Interviewer: The target is an S24 family peptidase from Christensenella: MKNDKVIRFMATVAGNCMEAVGIRNGDMVLVGKNIPPRNGDIVVCEIAGREAVKMYLGRTADGFAVCTRYKDSGHNKSYIAQTIAGVVTEVYTRRAYMDIDVAERFEREEKRKEEEARYGGSNIGGPGLAALLMRNFDEYKGFRKGV

The starting minibinder is: MEKKIKLIIVAEENEKGDLLIHISAKPIDSDEWYTFNLIKSELSKLSEEEVKDSKELLKELIEITEEALKEEDSEEIKEIRKILKEFLEILEKR

Computed backbone of the complex, before any changes:
């Protein structure tokens, strides 16, 4: 056993191919990498070079059988996935969203940092908020968009 | 010198009622997004360094939401501010 520090990742869901199981466009899923999939599990997988969230149906000679779970079951399709990235353990549904640019925020932050430099040497530079975000919590630094 | 960050905050809830805050940011002059997540029920599992860093970040995000609300009366931003304050309160009790 080498290194297993990162055992989970988060992914955003794109589209409605799993709506029948309560996973909708814009939701987030918590994915466990060390969980062997069982029939009926929801998985993040790779199909034709793209990551997707699907229901696991089992291993076949050609790879991993997976399927969609659309709200209208007549649209459901099956696929062969090349890899299984992990098993979905939690689904998070959006409650609130904001998307802003923070230019004014950082102008105030630069003024504060100039005052700090006057009173002693310190690291001056780089975006303050982005620097804080670069301190990833190992548990969640794996993040995948639009599965 | 002016610096800009694109900031996205998403508040989410699972079937058990547990809350997640997802934060994505990128400096305007970068193509790389930086993300991290805080889950309410897992705040007790953070290291002391993570608690300190998370408290500092949460205070900054709350201030950003307060400034944003001065420009736009948004129920979604109010909800995010409320949840950020709840997370900060939990961490301050540690």
């Amino acid at each position: 056993m080498k290194n297993d520090k990162v055992i989970r990742f988060m992914a955003t869901v794109a589209g409605n191919c799993m709506e029948a199981v309560g996973i909708r466009n814009g939701d987030m899923v918590l994915v466990g990498k060390n969980i062997p999939p069982r029939n009926g599990d929801i998985v993040v997988c790779e199909i034709a070079g793209r990551e997707a969230v699907k229901m696991y149906l089992g291993r076949t000679a050609d790879g991993f059988a997976v399927c969609t779970r659309y709200k209208d079951s007549g649209h459901n399709k099956s696929y062969i996935a090349q890899t299984i990235a992990g098993v979905v353990t939690e689904v998070y549904t959006r409650r609130a969203y904001m998307d802003i640019d923070v230019a004014e925020r950082f102008e105030r932050e630069e003024k504060r940092k100039e005052e700090e430099a006057r009173y002693g040497g310190s690291n001056i530079g780089g975006p303050g908020l982005a620097a804080l975000l670069m301190r990833n919590f190992d548990e969640y630094k794996g993040f995948r968009k639009g599965v | 010198m002016e610096k800009k960050i694109k900031l996205i905050i998403v508040a989410e809830e699972n079937e058990k009622g547990d809350l997640l805050i997802h934060i994505s940011a990128k400096p305007i002059d970068s193509d790389e997004w930086y993300t991290f997540n805080l889950i309410k029920s897992e705040l007790s599992k953070l290291s002391e360094e993570e608690v300190k860093d998370s408290k500092e970040l949460l205070k900054e995000l709350i201030e950003i939401t307060e400034e944003a609300l001065k420009e736009e009366d948004s129920e979604e931003i109010k909800e995010i501010r409320k949840i950020l304050k709840e997370f900060l309160e939990i961490l301050e009790k540690r």

Designer: Every structure and outcome here is a computed prediction, with no laboratory measurement behind it.

Interviewer: Binder loop residue E2 grazes target A103, while E79 in helix 3 forms a salt bridge with target R95 and rests on A96. Is the E2N+E79R variant worse at binding than the parent sequence?

Designer: Yes, it is predicted to be far worse, and no reliable binding pose emerges. Arginine would replace an attraction to target R95 with repulsion, a plausible cause, though E2N could contribute.

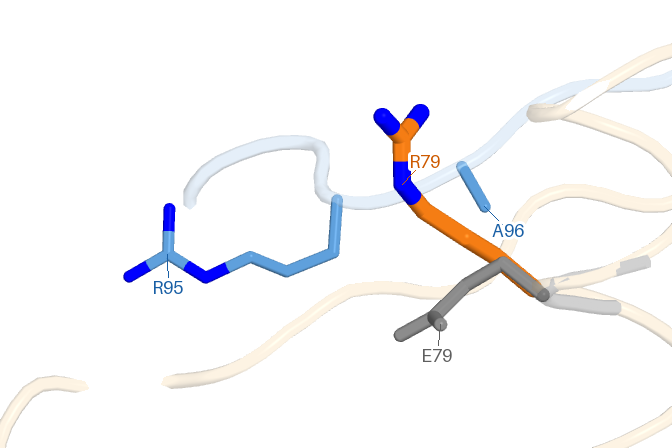
E79R beside target R95 and A96, with the old side chain gray, the new one orange and target residues blue. Each close-up shows one of several predicted models, with close polar atoms joined by dashes; the discussion ignores those that don't recur across predictions.

Interviewer: Binder V10 in strand 1 contacts target M28 and Y97, and E60 in helix 2 skims target L129 and L132. What verdict would you give V10I+E60D?

Designer: Neutral; predicted binding is flat, so the parent sequence stays. I10 lies against target R94 and Y97, and D60 remains marginal. Both substitutions preserve the side chain's character, which may be why little changes.

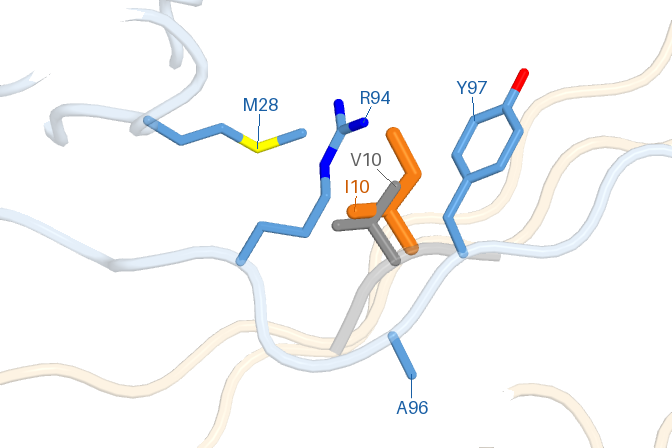
V10I with target M28, R94, A96 and Y97.

Interviewer: Binder I5 in strand 1 shares a backbone hydrogen bond with target V102. Would binding be better or worse after I5L?

Designer: Neither, it is expected to be similar, and I5 stays. Leucine keeps that bond and adds packing against target V102 and L129, but the extra contact brings no evident benefit.

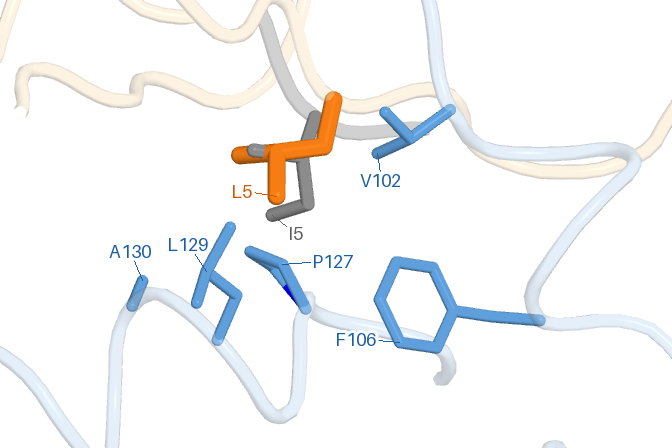
I5L with target V102, F106, L129 and A130.

Interviewer: Binder L20 in strand 2 sits against target M10 and Y92, while E63 in helix 2 has no consistent partner. Does L20V+E63W help or hurt?

Designer: It hurts predicted binding badly, leaving no dependable pose. Valine may be too short to cover that hydrophobic patch, or the bulky tryptophan may fit poorly; I can't separate the two.

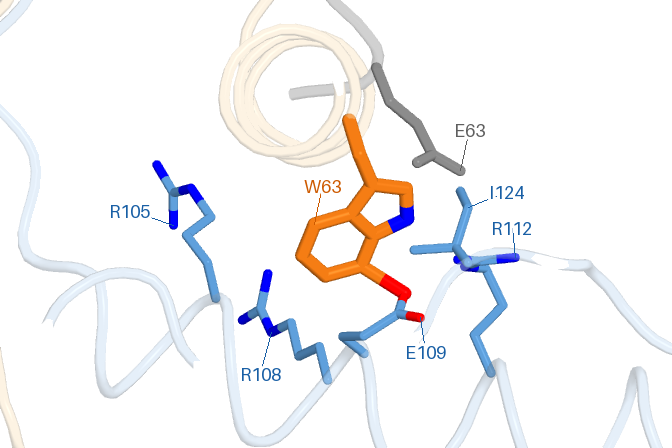
E63W with target R105, R108, E109 and R112.

Interviewer: Binder L7 in strand 1 pairs its backbone with target I100 and touches I100, V102 and L129. H22 in binder strand 2 meets target M28 and F143. Frankly, is L7I+H22S bad news?

Designer: Yes, modelled binding suffers. I7 keeps the backbone bond but stops packing against target I100, while S22 loses target F143 and hardly reaches M28. Removing the histidine ring may leave a gap, though its effect isn't isolated.

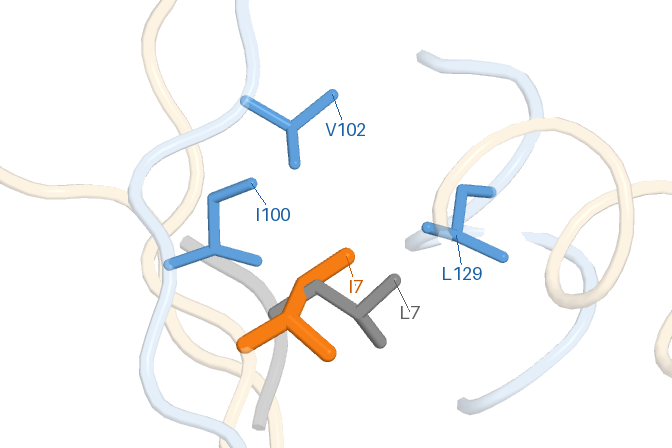
L7I with target I100, V102 and L129.

Interviewer: Binder I23 in strand 2 touches target L133, and E76 in helix 3 touches target A96. Does I23V+E76R make a weaker binder?

Designer: Yes, weaker in the prediction. V23 still reaches target L133, but R76 only brushes A96 and Y97. A positive charge in the neighbourhood of target R95 may be unwelcome, or the smaller valine may loosen the binder's packing.

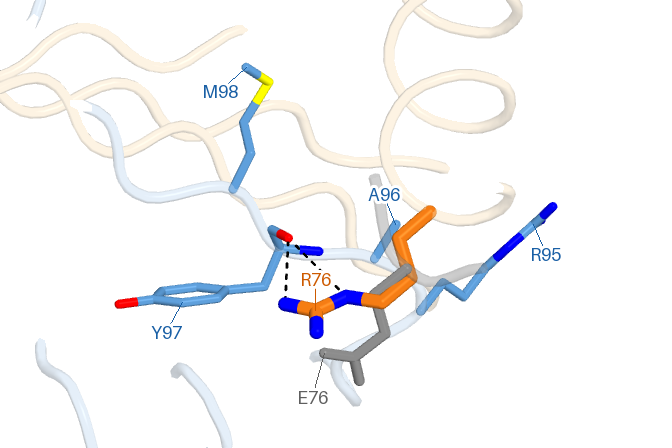
E76R with target R95, A96, Y97 and M98.

Interviewer: Binder E13 in strand 1 has a backbone bond to target T93 and a salt bridge with R95. I64 in binder helix 2 contacts target V102. Is E13M+I64L worse than the parent sequence?

Designer: No, it is computed to be equivalent, and isn't adopted. M13 loses the salt bridge but keeps the backbone bond and lies along target R95, while L64 shifts to target R105. That salt bridge appears dispensable, at least in this pairing.

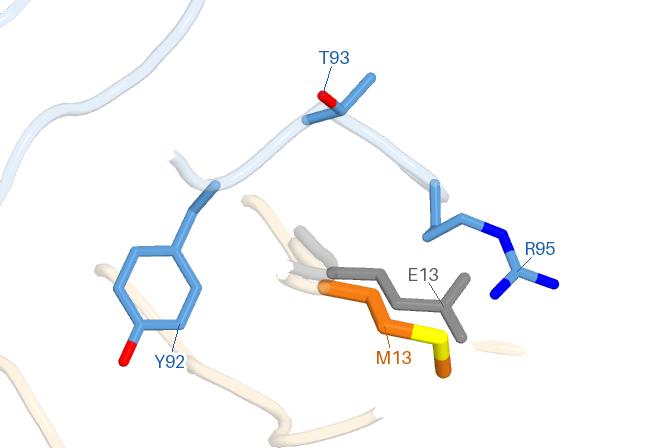
E13M with target Y92, T93 and R95.

Interviewer: Binder L20 covers target M10 and Y92, and E50 in helix 2 leans on target F137. What is your verdict on L20P+E50N?

Designer: Unfavourable; predicted binding falls steeply, with no trustworthy placement on the target. Proline lacks a backbone amide hydrogen and suits strands poorly, so it probably disrupts binder strand 2. E50N may add to the damage.

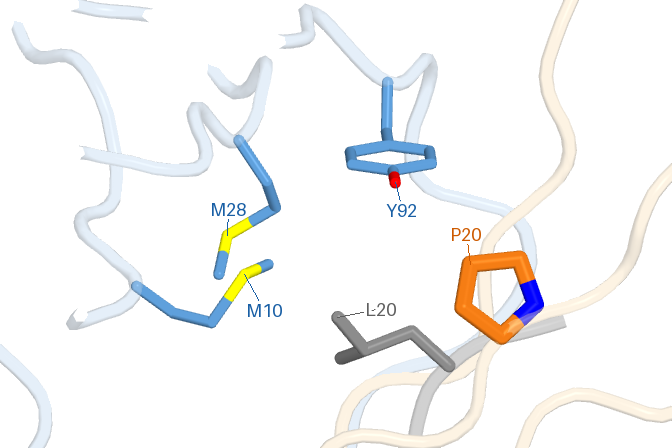
L20P with target M10, M28 and Y92.

Interviewer: Binder A11 in strand 1 makes backbone hydrogen bonds with target R95 and A96. Better or worse after A11L?

Designer: Neither, the prediction is similar, so alanine stays. Leucine preserves the bonds and adds side-chain contact with both residues. This position seems to contribute mainly through its backbone.

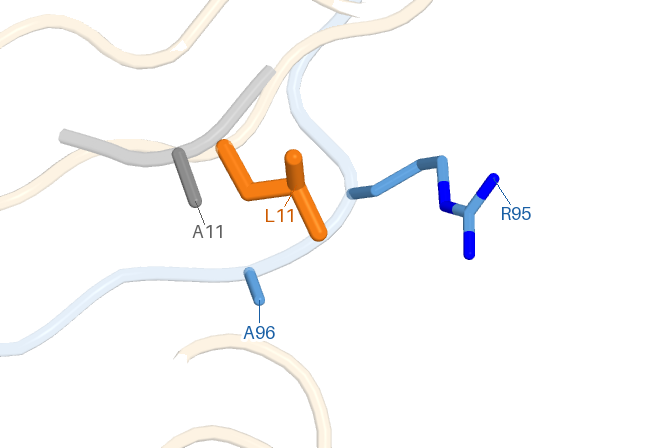
A11L with target R95 and A96.

Interviewer: Binder N14 in strand 1 hydrogen-bonds to target E90 and touches Y92, while I39 in strand 3 rests against target Y140. Does N14H+I39R help or hurt?

Designer: It hurts greatly in the modelling, and the pose becomes uncertain. Histidine may not reproduce asparagine's hydrogen-bond geometry, and arginine puts a long, charged chain at a hydrophobic contact. Either could be responsible.

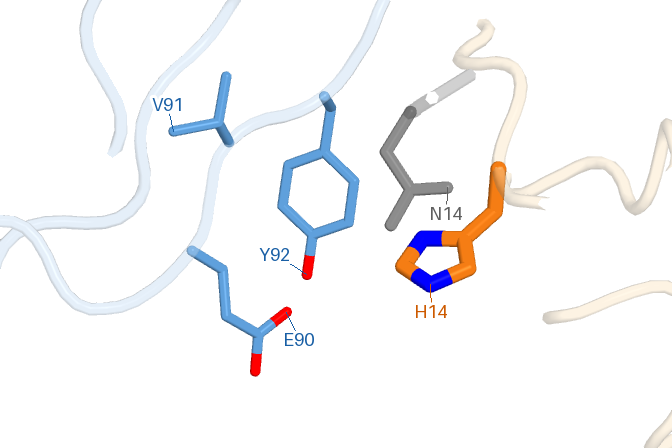
N14H with target E90, V91 and Y92.

Interviewer: Binder E13 pairs with the charge of target R95, and A25 in strand 2 just reaches target L133. Is E13R+A25K bad news for binding?

Designer: Yes, predicted binding suffers severely, with no convincing complex. Since the E13M variant tolerates losing the salt bridge, I suspect outright repulsion from target R95, a lysine crowded against hydrophobic target L133, or both.

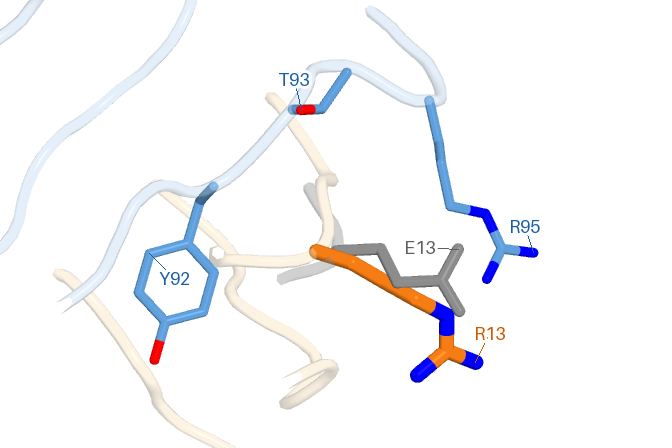
E13R overlaid on the parent's pose, with target Y92, T93 and R95.

Interviewer: In binder strand 1, K3 lightly touches target V102, A103 and F106, while L7 contacts target I100, V102 and L129. Does K3F+L7V make a weaker binder?

Designer: No, a stronger one by prediction, and it becomes the parent sequence. F3 settles against target F106, V7 keeps its backbone bond and its contact with target V102, and binder I5 now reaches target A130. The aromatic pairing plausibly helps, but neither substitution can claim the credit alone.

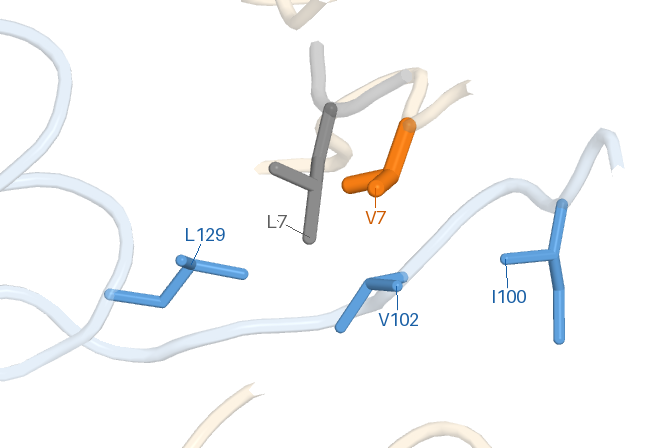
L7V with target I100, V102 and L129.

Interviewer: In this parent sequence, binder E13 still bridges to target R95, and I64 touches target V102 and L129. Is the E13L+I64W variant worse?

Designer: Yes, far worse as modelled, without a credible pose. E13M+I64L is tolerated at the same positions, so shape is a likelier cause than lost charge. Tryptophan may overfill its space, or branched leucine may fit less well than flexible methionine.

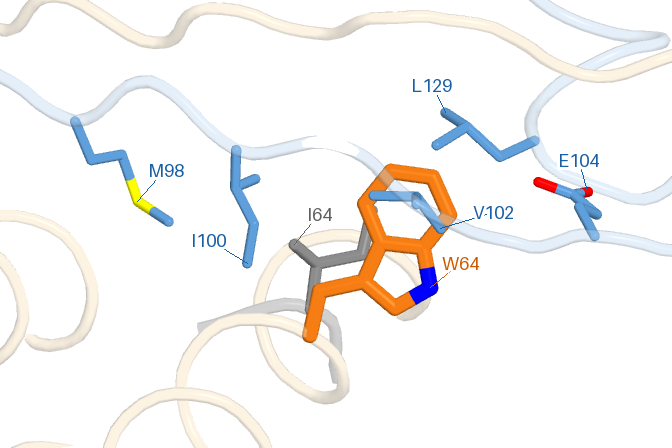
I64W overlaid on the parent's pose, with target M98, I100, V102 and L129.

Interviewer: Binder E12 in strand 1 hydrogen-bonds to the backbone of target M28 and sits among M28, Y92, T93 and R94. What verdict would you give E12F?

Designer: Favourable; predicted binding goes up, and E12F joins the parent sequence. Phenylalanine gives up the hydrogen bond but contacts all those residues plus target D27. The ring probably fills this site better and avoids the cost of burying a negative charge near an aspartate. As a lone substitution, it earns the credit.

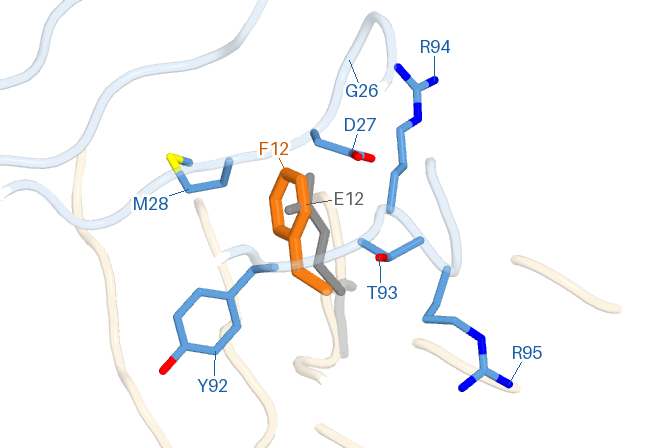
E12F with target D27, M28, Y92, T93 and R94.

Interviewer: Binder K4 in strand 1 touches target A103, and loop residue D29 has no lasting target contact. Would binding be better or worse after K4Y+D29A?

Designer: Neither, it is expected to be similar, so both are set aside. Y4 touches the same alanine and A29 finds no partner. An aromatic ring apparently adds little unless it reaches more target surface.

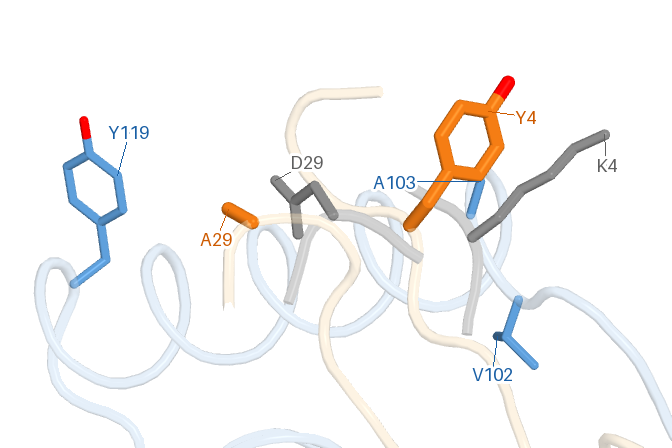
K4Y+D29A with target V102, A103 and Y119.

Interviewer: In binder strand 1, I9 meets target M98 through both backbone and side chain, and V10 now contacts target R94 and Y97. Does I9M+V10A help or hurt?

Designer: Neither, by prediction, and the parent sequence stands. M9 keeps both interactions, while A10 retains only glancing contact. The backbone pairing may be what lets these side chains vary.

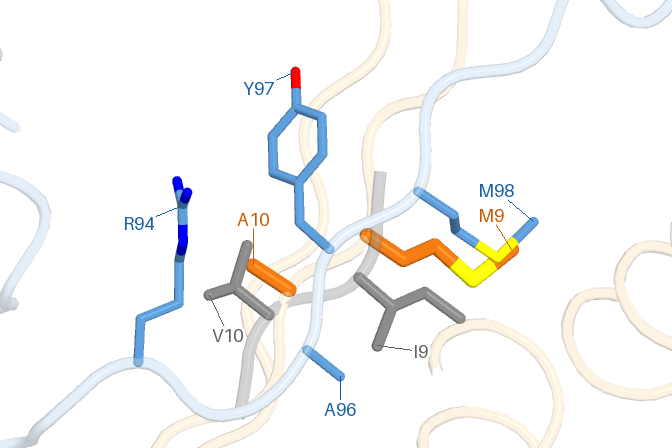
I9M+V10A with target R94, A96, Y97 and M98.

Interviewer: Binder D29 sits in its loop without a regular target partner. Plainly, is D29R bad news?

Designer: No, it's neutral news for computed binding, and D29 stays. Arginine makes no stable contact either, which probably explains why reversing the charge matters so little here.

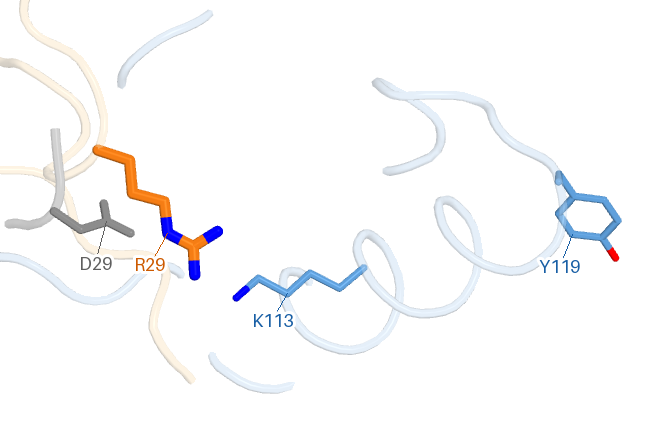
D29R with target K113 and Y119.

Interviewer: Binder Y34 in strand 3 lies against target L133 and M134. Does Y34V make a weaker binder?

Designer: No, predicted binding is essentially unchanged, and tyrosine stays. Valine loses target M134 but holds L133, suggesting that a smaller hydrophobic side chain suffices.

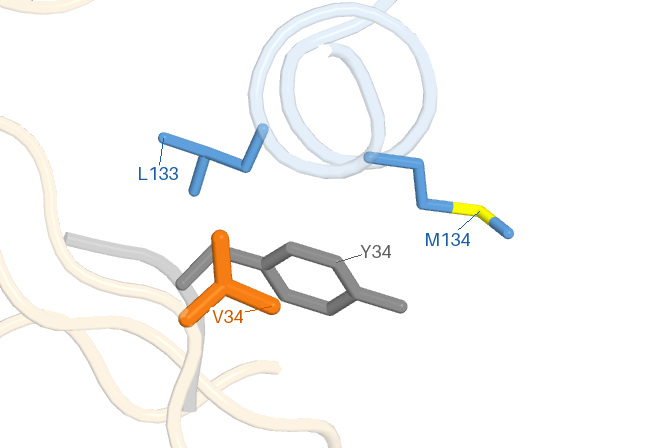
Y34V with target L133 and M134.

Interviewer: Which design comes out best overall?

Designer: The one carrying K3F+L7V+E12F, which has a confidently modelled interface and is predicted to bind far better than the start: MEFKIKVIIVAFENEKGDLLIHISAKPIDSDEWYTFNLIKSELSKLSEEEVKDSKELLKELIEITEEALKEEDSEEIKEIRKILKEFLEILEKR

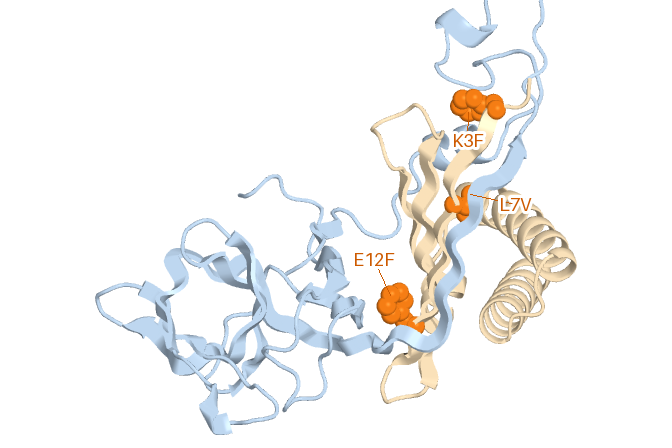
The final complex, with the target pale blue, the binder pale orange and the side chains of K3F+L7V+E12F as orange spheres.

Interviewer: So what does this target want from a binder?

Designer: The predictions favour a strand that pairs backbone to backbone with the target between T93 and V102, using binder positions 5, 7, 9, 11 and 13. Several of these accept other moderately sized hydrophobic side chains. The clearest gain is phenylalanine at binder position 12, against target M28 and Y92. Phenylalanine at 3, facing target F106, is favoured together with valine at 7.

Around that strand, they favour keeping binder L20 and the H22 ring over target M10, Y92, M28 and F143, hydrophobic I39 by target Y140, and a modest aliphatic residue at 64. They also support retaining binder N14 as a hydrogen-bond partner for target E90, and acidic E76 and E79 near target R95 and A96. These preferences are less certain because they come from paired substitutions.

The predictions argue against positive charges near target R95, proline or a shortened side chain at binder position 20, lysine at 25, and tryptophan at 63 or 64. Extra contact alone often leaves predicted binding flat, so added bulk looks most useful where the target offers a matching surface.